Side-chain replacements in a minibinder against a TIGR02293 family antitoxin

The target was a bacterial toxin-antitoxin system antitoxin component of the TIGR02293 family.

Target sequence: MSAIESYAAPERLPTGEAARFARLLNLRDADGFTDLKLAHSVARGLPASAVSAVADMLAASVVARLVPEATLRRARQARKPLSREHSERLYDVARVLDAVGRAYHGDKARVDGFLNRPHPLLEGETPLNLAVSSSAGAEAVLNLIERADAGVAV

Starting binder sequence: LSAASNFAHDFLMAFKIGGGKGQEDFVEKWIKQNKLTEKEKEEVREVGKKMIEYFRNGEYEKVAELIKELD

All structures and binding effects described here came from computation rather than measurement.

Trial 1 introduced Ser5Glu/Met13Trp/Asn34Tyr into the starting binder, the initial running best, and predicted affinity came out far behind. Originally, binder Ser5 hydrogen-bonded to target Arg110, Met13 lay against target Tyr104, Phe114 and Ile145, and Asn34 touched target Arg117. The variant could not be placed reliably. All three side chains grew, so crowding was plausible, but none could be singled out.

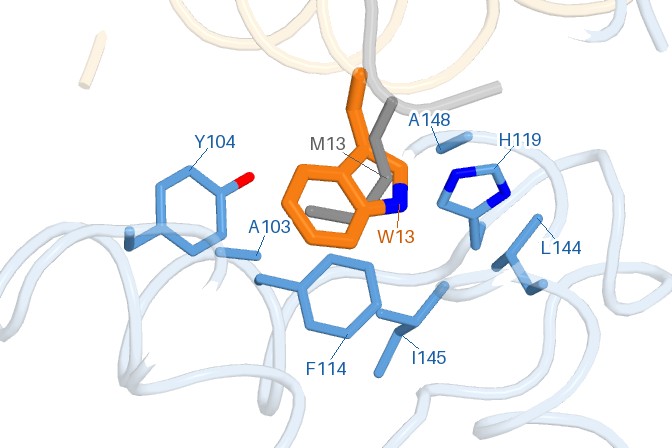
Met13Trp, with the old side chain gray, the new one orange and target residues including Tyr104, Phe114 and Ile145 blue. Throughout, dashed lines are the polar contacts of just the one model drawn; the text counts only contacts that most of the models share.

In trial 2, the Asp10Glu/Ala14Met/Lys16Leu variant was predicted to bind far more weakly than the running best. On the binder's first helix, Asp10 had formed a salt bridge with target Arg117, while Ala14 and Lys16 had met target Leu121 and Arg147, respectively. No dependable complex emerged to show which replacement mattered.

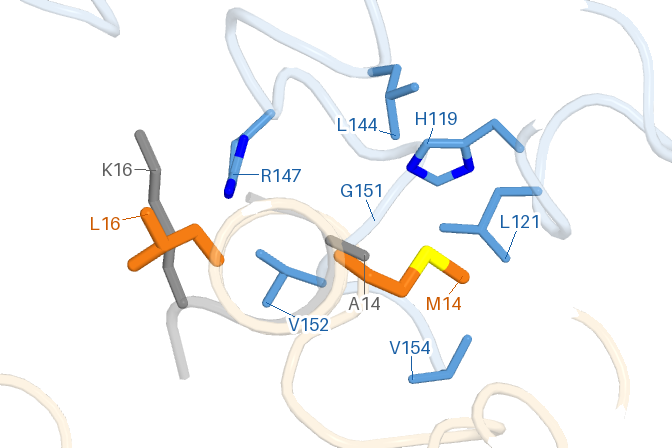
Lys16Leu and Ala14Met overlaid on the earlier design's pose, near target Leu121, Leu144 and Arg147.

The computed effect of Asn6Met, in trial 3, was to weaken binding greatly. Binder Asn6 had hydrogen-bonded to both Arg110 and Arg117 of the target. The variant's placement was uncertain, but methionine lacks the amide oxygen that readily accepts such bonds, which probably explained the loss.

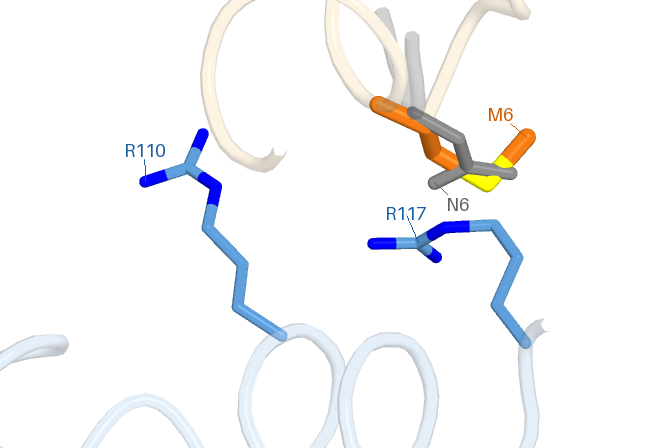
Asn6Met beside target Arg110 and Arg117.

Swapped into the running best in trial 4, Lys16Arg left predicted binding about the same and was not kept. Binder Lys16 had rested against target Arg147, whereas the arginine hydrogen-bonded to the backbone of target Ile145. Binder Asp10 also lost contact with target His119. Either long, positively charged side chain appeared acceptable here.

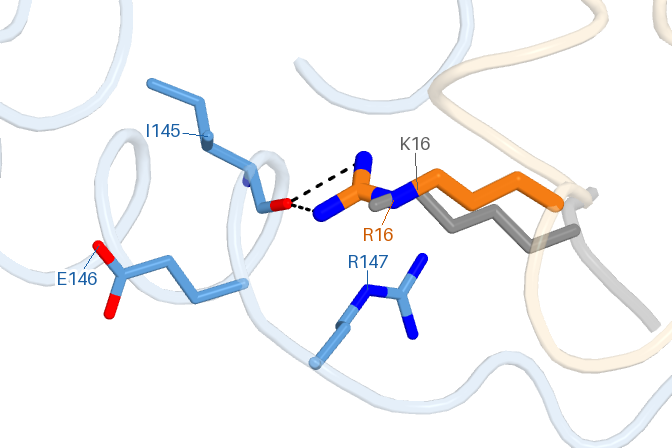
Lys16Arg with target Ile145, Glu146 and Arg147.

Trial 5 tested Asp10Leu/Phe15Ser, giving a binder expected to be much looser than the running best. Leucine could not reproduce the salt bridge from binder Asp10 to target Arg117, while binder Phe15 had made no consistent target contact. The missing charge was a likely cause, although the variant had no trustworthy pose and an effect of serine on the fold remained possible.

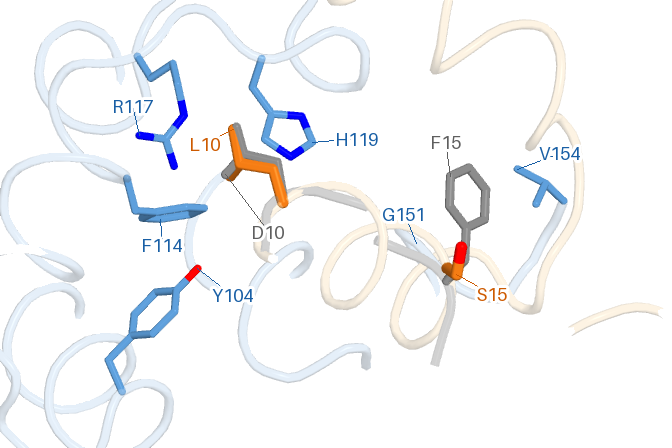
Asp10Leu and Phe15Ser overlaid on the earlier design's pose, with target Arg117, His119 and Val154.

In trial 6, the modelled affinity of Asp10Gly/Lys29Asn fell far behind the running best. Binder Lys29, on the second helix, had leaned on target Pro120. Glycine at position 10 removed the partner of target Arg117 and may have loosened the first helix. The binding arrangement was unresolved, and the two replacements could not be separated.

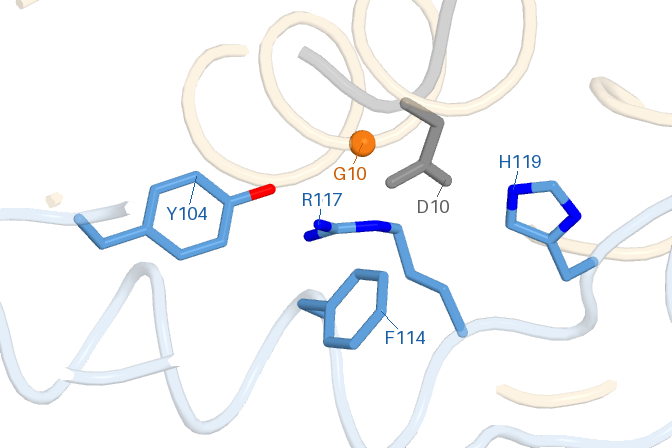
Asp10Gly near target Phe114, Arg117 and His119.

With Gln33Tyr, in trial 7, the predicted bond with the target was far stronger, and this variant became the running best. Binder Gln33, on the second helix, had contacted target Pro120 and Gly124. Tyrosine kept both and added Glu123, suggesting that a broad aromatic ring covered this proline-containing loop better than a flexible amide. The gain came although binder Asp10 and Ala14 parted from target His119 and Leu121, respectively.

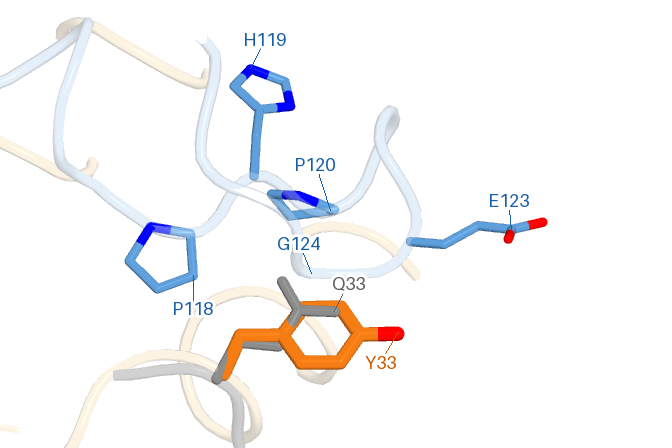
Gln33Tyr with target Pro118, Pro120, Glu123 and Gly124.

What Ser5Trp did in trial 8 was to weaken predicted binding sharply. Binder Ser5 had offered a small hydroxyl group to target Arg110, and the tryptophan variant found no well-defined position on the target. Loss of that hydrogen bond, the bulk of the ring, or both could have been responsible.

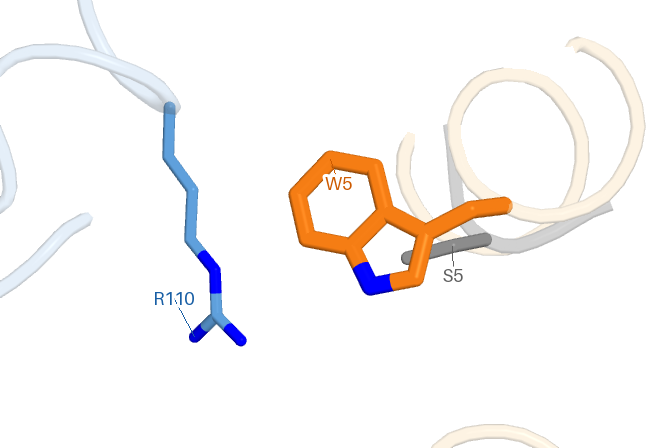
Ser5Trp beside target Arg110.

Introduced in trial 9, Gly18Met/Ala64Arg boosted modelled binding, and both replacements joined the running best. Neither original residue had steadily touched the target. Binder Met18 now grazed target Leu121, and Arg64, on the binder's fourth helix, grazed target Val154. The pose shifted, bringing binder Ile17 against target Arg147 while binder Leu1, Met13 and Lys16 gave up some packing. Such light new contacts did not clearly explain the gain, and replacing a helical glycine may also have steadied the binder.

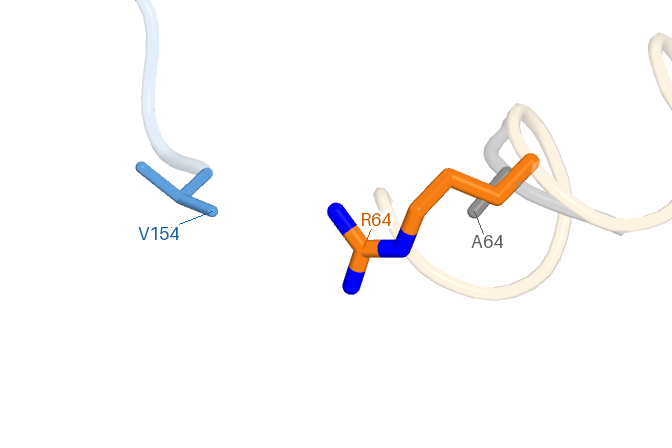
Ala64Arg beside target Val154.

Trial 10, Asn34Gln, yielded a binder predicted to be looser than the running best. Asn34, in a binder loop, had only brushed target Arg117 and Pro118. The longer glutamine lay against Arg117 and hydrogen-bonded to the Pro118 backbone. Binder Leu1 and Met13 gained packing too, but binder Phe26 lost target Leu121, which may have offset these additions.

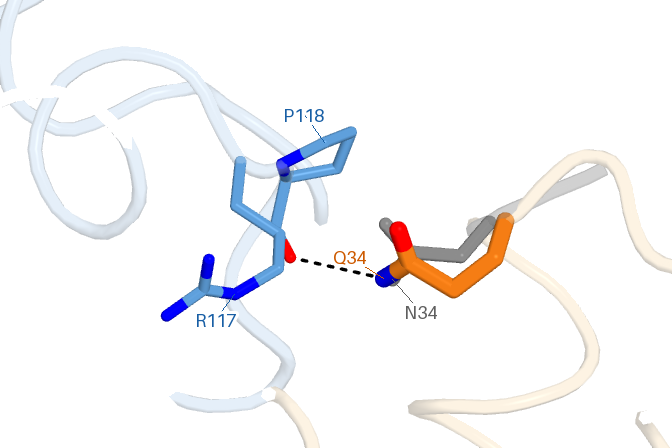
Asn34Gln with target Arg117 and Pro118.

Set against the running best, the computed affinity of Met13Phe/Tyr33Lys in trial 11 came out far behind. Binder Phe13 retained target Tyr104 and Phe114 and added Ala103, Leu144, Ile145 and Ala148. Binder Lys33, however, lost the tyrosine's contacts with target Pro120 and Glu123, and binder His9 lost a hydrogen bond to target Arg110. Poorer coverage of the loop was a plausible cause, though the phenylalanine's own effect was not isolated.

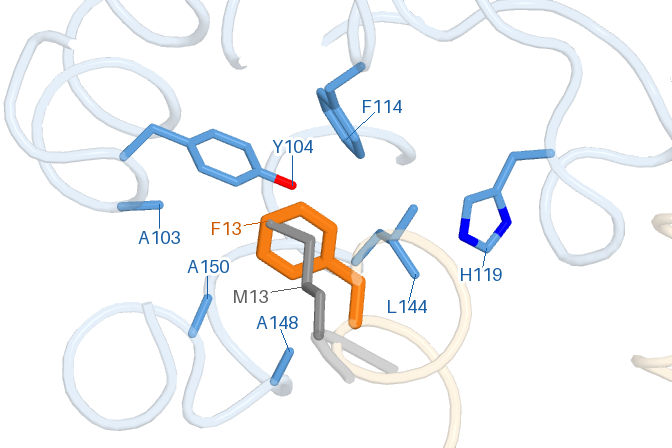
Met13Phe among target Tyr104, Phe114, Leu144 and Ala148.

In the Asn34Phe variant of trial 12, the modelled association was far weaker than in the running best. The ring met target Arg117 and Pro118 more fully than asparagine had, but binder Trp30 lost target Arg117, and binder Phe26 lost target His119 and Leu121. Despite added packing by binder Met13 and Ala14, bulk here seemed to displace the second helix's aromatic residues.

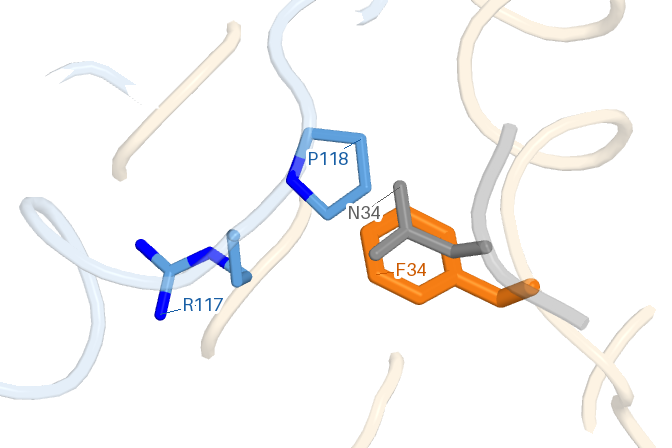
Asn34Phe with target Arg117 and Pro118.

The predicted effect of Met18Val/Phe26Leu/Tyr33Lys, in trial 13, was a large weakening. Binder Val18 no longer reached target Leu121. Binder Leu26 merely skimmed target Pro120, where phenylalanine had covered His119, Pro120 and Leu121, and binder Lys33 retained only target Pro118. Together the replacements thinned the packing over this target loop, which probably outweighed contacts gained along the first helix.

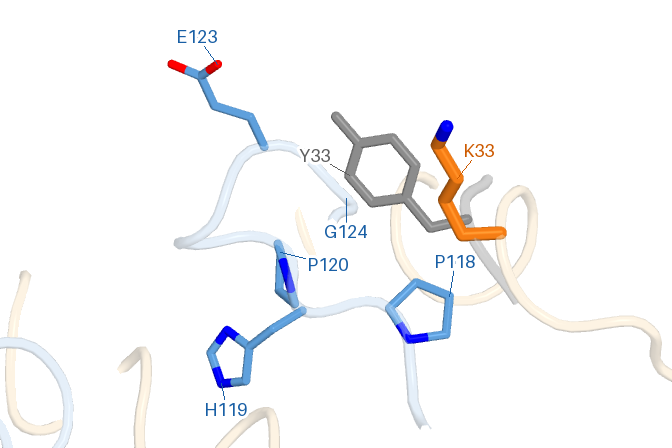
Tyr33Lys with target Pro118, Pro120, Glu123 and Gly124.

Placed in the running best in trial 14, Lys16Met impaired computed binding. Binder Lys16 by then touched target Gly151 and hydrogen-bonded to its backbone, and methionine kept only the packing. Although binder Leu1 and Ala14 gained contacts, the result suggested a preference for a hydrogen-bond donor or positive charge here, consistent with the earlier tolerance of arginine.

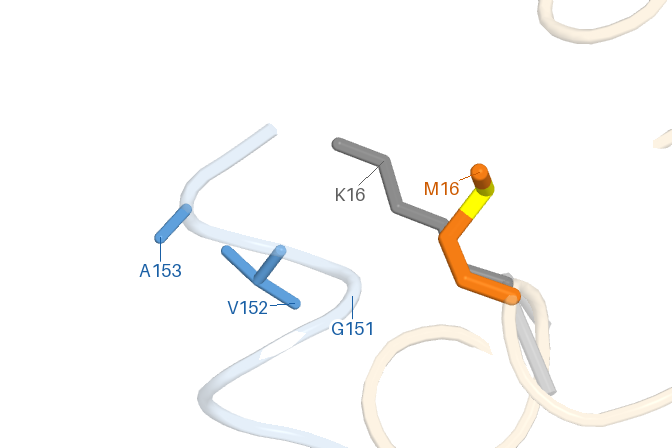
Lys16Met near target Gly151, Val152 and Ala153.

Trial 15 combined Ser5Asn/Asn6Ser/Lys16Tyr, and the binder was expected to be far looser than the running best. Binder positions 5 and 6 kept their hydrogen bonds to target Arg110 and Arg117. Binder Tyr16 lay against target Gly151 and Val152 without the lysine's backbone bond, and binder Met13 exchanged target Tyr104 for Ala148. The missing bond may have contributed, but the contacts did not readily explain so large a drop.

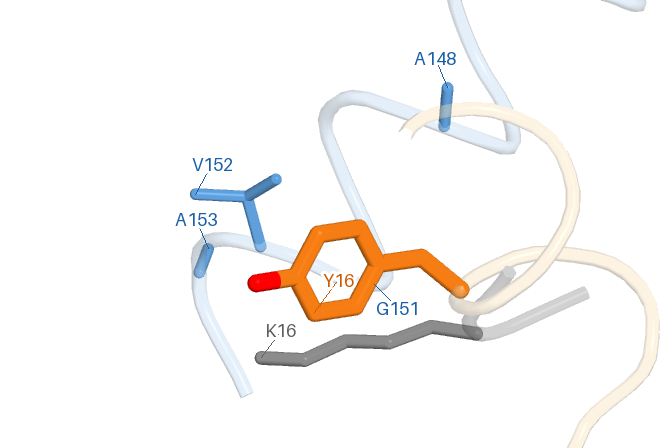
Lys16Tyr near target Ala148, Gly151 and Val152.

In trial 16, the predicted affinity of Phe26Tyr trailed that of the running best. Binder Phe26 had spanned target His119, Pro120 and Leu121, whereas tyrosine held only Pro120. The added hydroxyl group presumably fitted poorly in this closely packed, largely nonpolar spot.

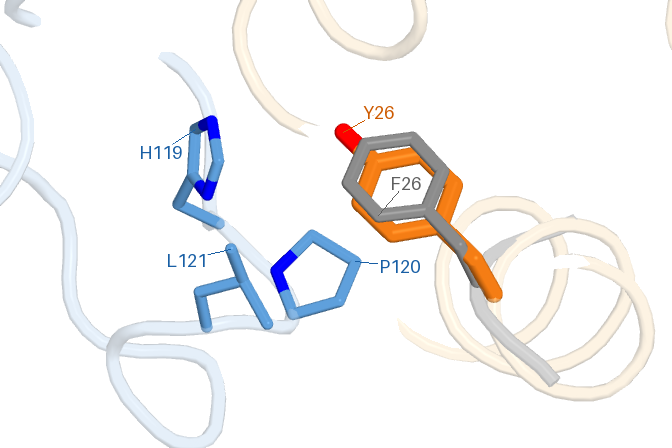
Phe26Tyr with target His119, Pro120 and Leu121.

With Asp10Leu/Lys16Glu/Asp71Thr, in trial 17, computed binding was far weaker than in the running best. Binder Asp10 and Asp71 had formed salt bridges with target Arg117 and Arg110, respectively. Both charges were removed, and that of binder Lys16 was reversed. No reliable complex was obtained, so lost charge pairing remained an inference.

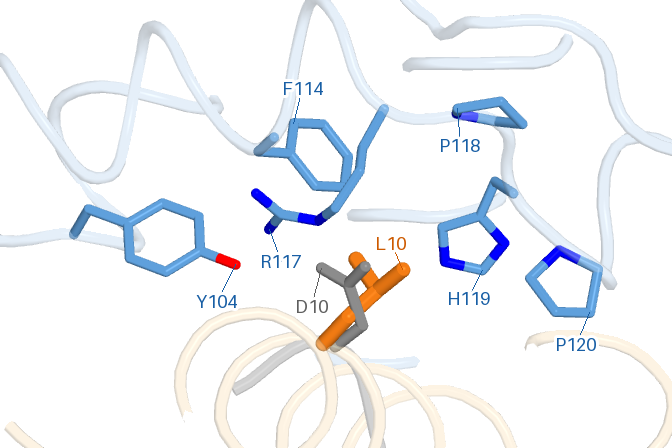
Asp10Leu overlaid on the earlier design's pose, near target Phe114, Arg117 and His119.

What Phe15Tyr/Asn34Gln/Gly48Ala did in trial 18 was to strengthen predicted binding, and all three replacements were kept. Unlike phenylalanine, binder Tyr15 settled against target Val152 and Val154, and binder Leu12 also reached Val154. Binder Gln34 again met target Arg117 and hydrogen-bonded to the Pro118 backbone, while binder His9, Met13 and Phe26 gave up some contacts. Ala48 made no steady target contact but may have stabilized the binder's third helix. Because Asn34Gln alone had been unfavorable, the gain probably depended on one or both of its companions.

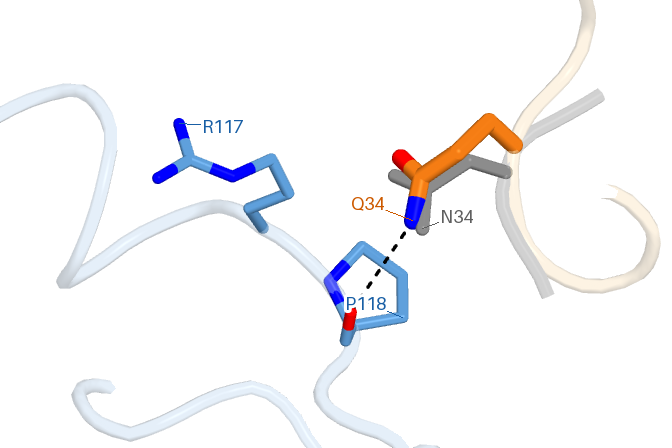
Asn34Gln beside target Arg117 and Pro118.

This variant was the best overall and was predicted to bind far better than the start. It carried Phe15Tyr/Gly18Met/Gln33Tyr/Asn34Gln/Gly48Ala/Ala64Arg, and its interface was modelled with confidence.

Final binder sequence: LSAASNFAHDFLMAYKIMGGKGQEDFVEKWIKYQKLTEKEKEEVREVAKKMIEYFRNGEYEKVRELIKELD

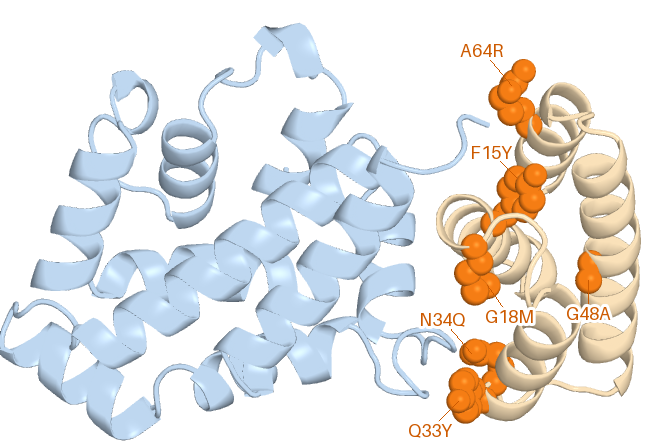
The final complex, with the target pale blue, the binder pale orange and side chains differing from the start as orange spheres.

Overall, the predictions favored aromatic coverage of the target loop from Pro118 to Gly124. Tyrosine at binder position 33 gave the only large gain, and phenylalanine was preferred to tyrosine at 26, with binder Trp30 packing alongside. Target Arg110 and Arg117 were best served by compact polar or acidic partners, namely binder Ser5, Asn6, Asp10 and Asp71, although the aspartates were only replaced in combinations. Nonpolar binder residues Met13 and Ile17 covered the target helices around Phe114 and Leu144, and binder position 16 suited a long, positively charged hydrogen-bond donor. Contacts from binder Tyr15 and Arg64 to the target's terminal residues accompanied further gains without being tested alone.

The predictions disfavored tryptophan at binder position 5, methionine at 6 or 16, phenylalanine at 34, and every combination that removed Asp10 or Tyr33. Extra local contacts did not ensure better predicted binding, particularly when binder Phe26 lost part of its hold on the target loop.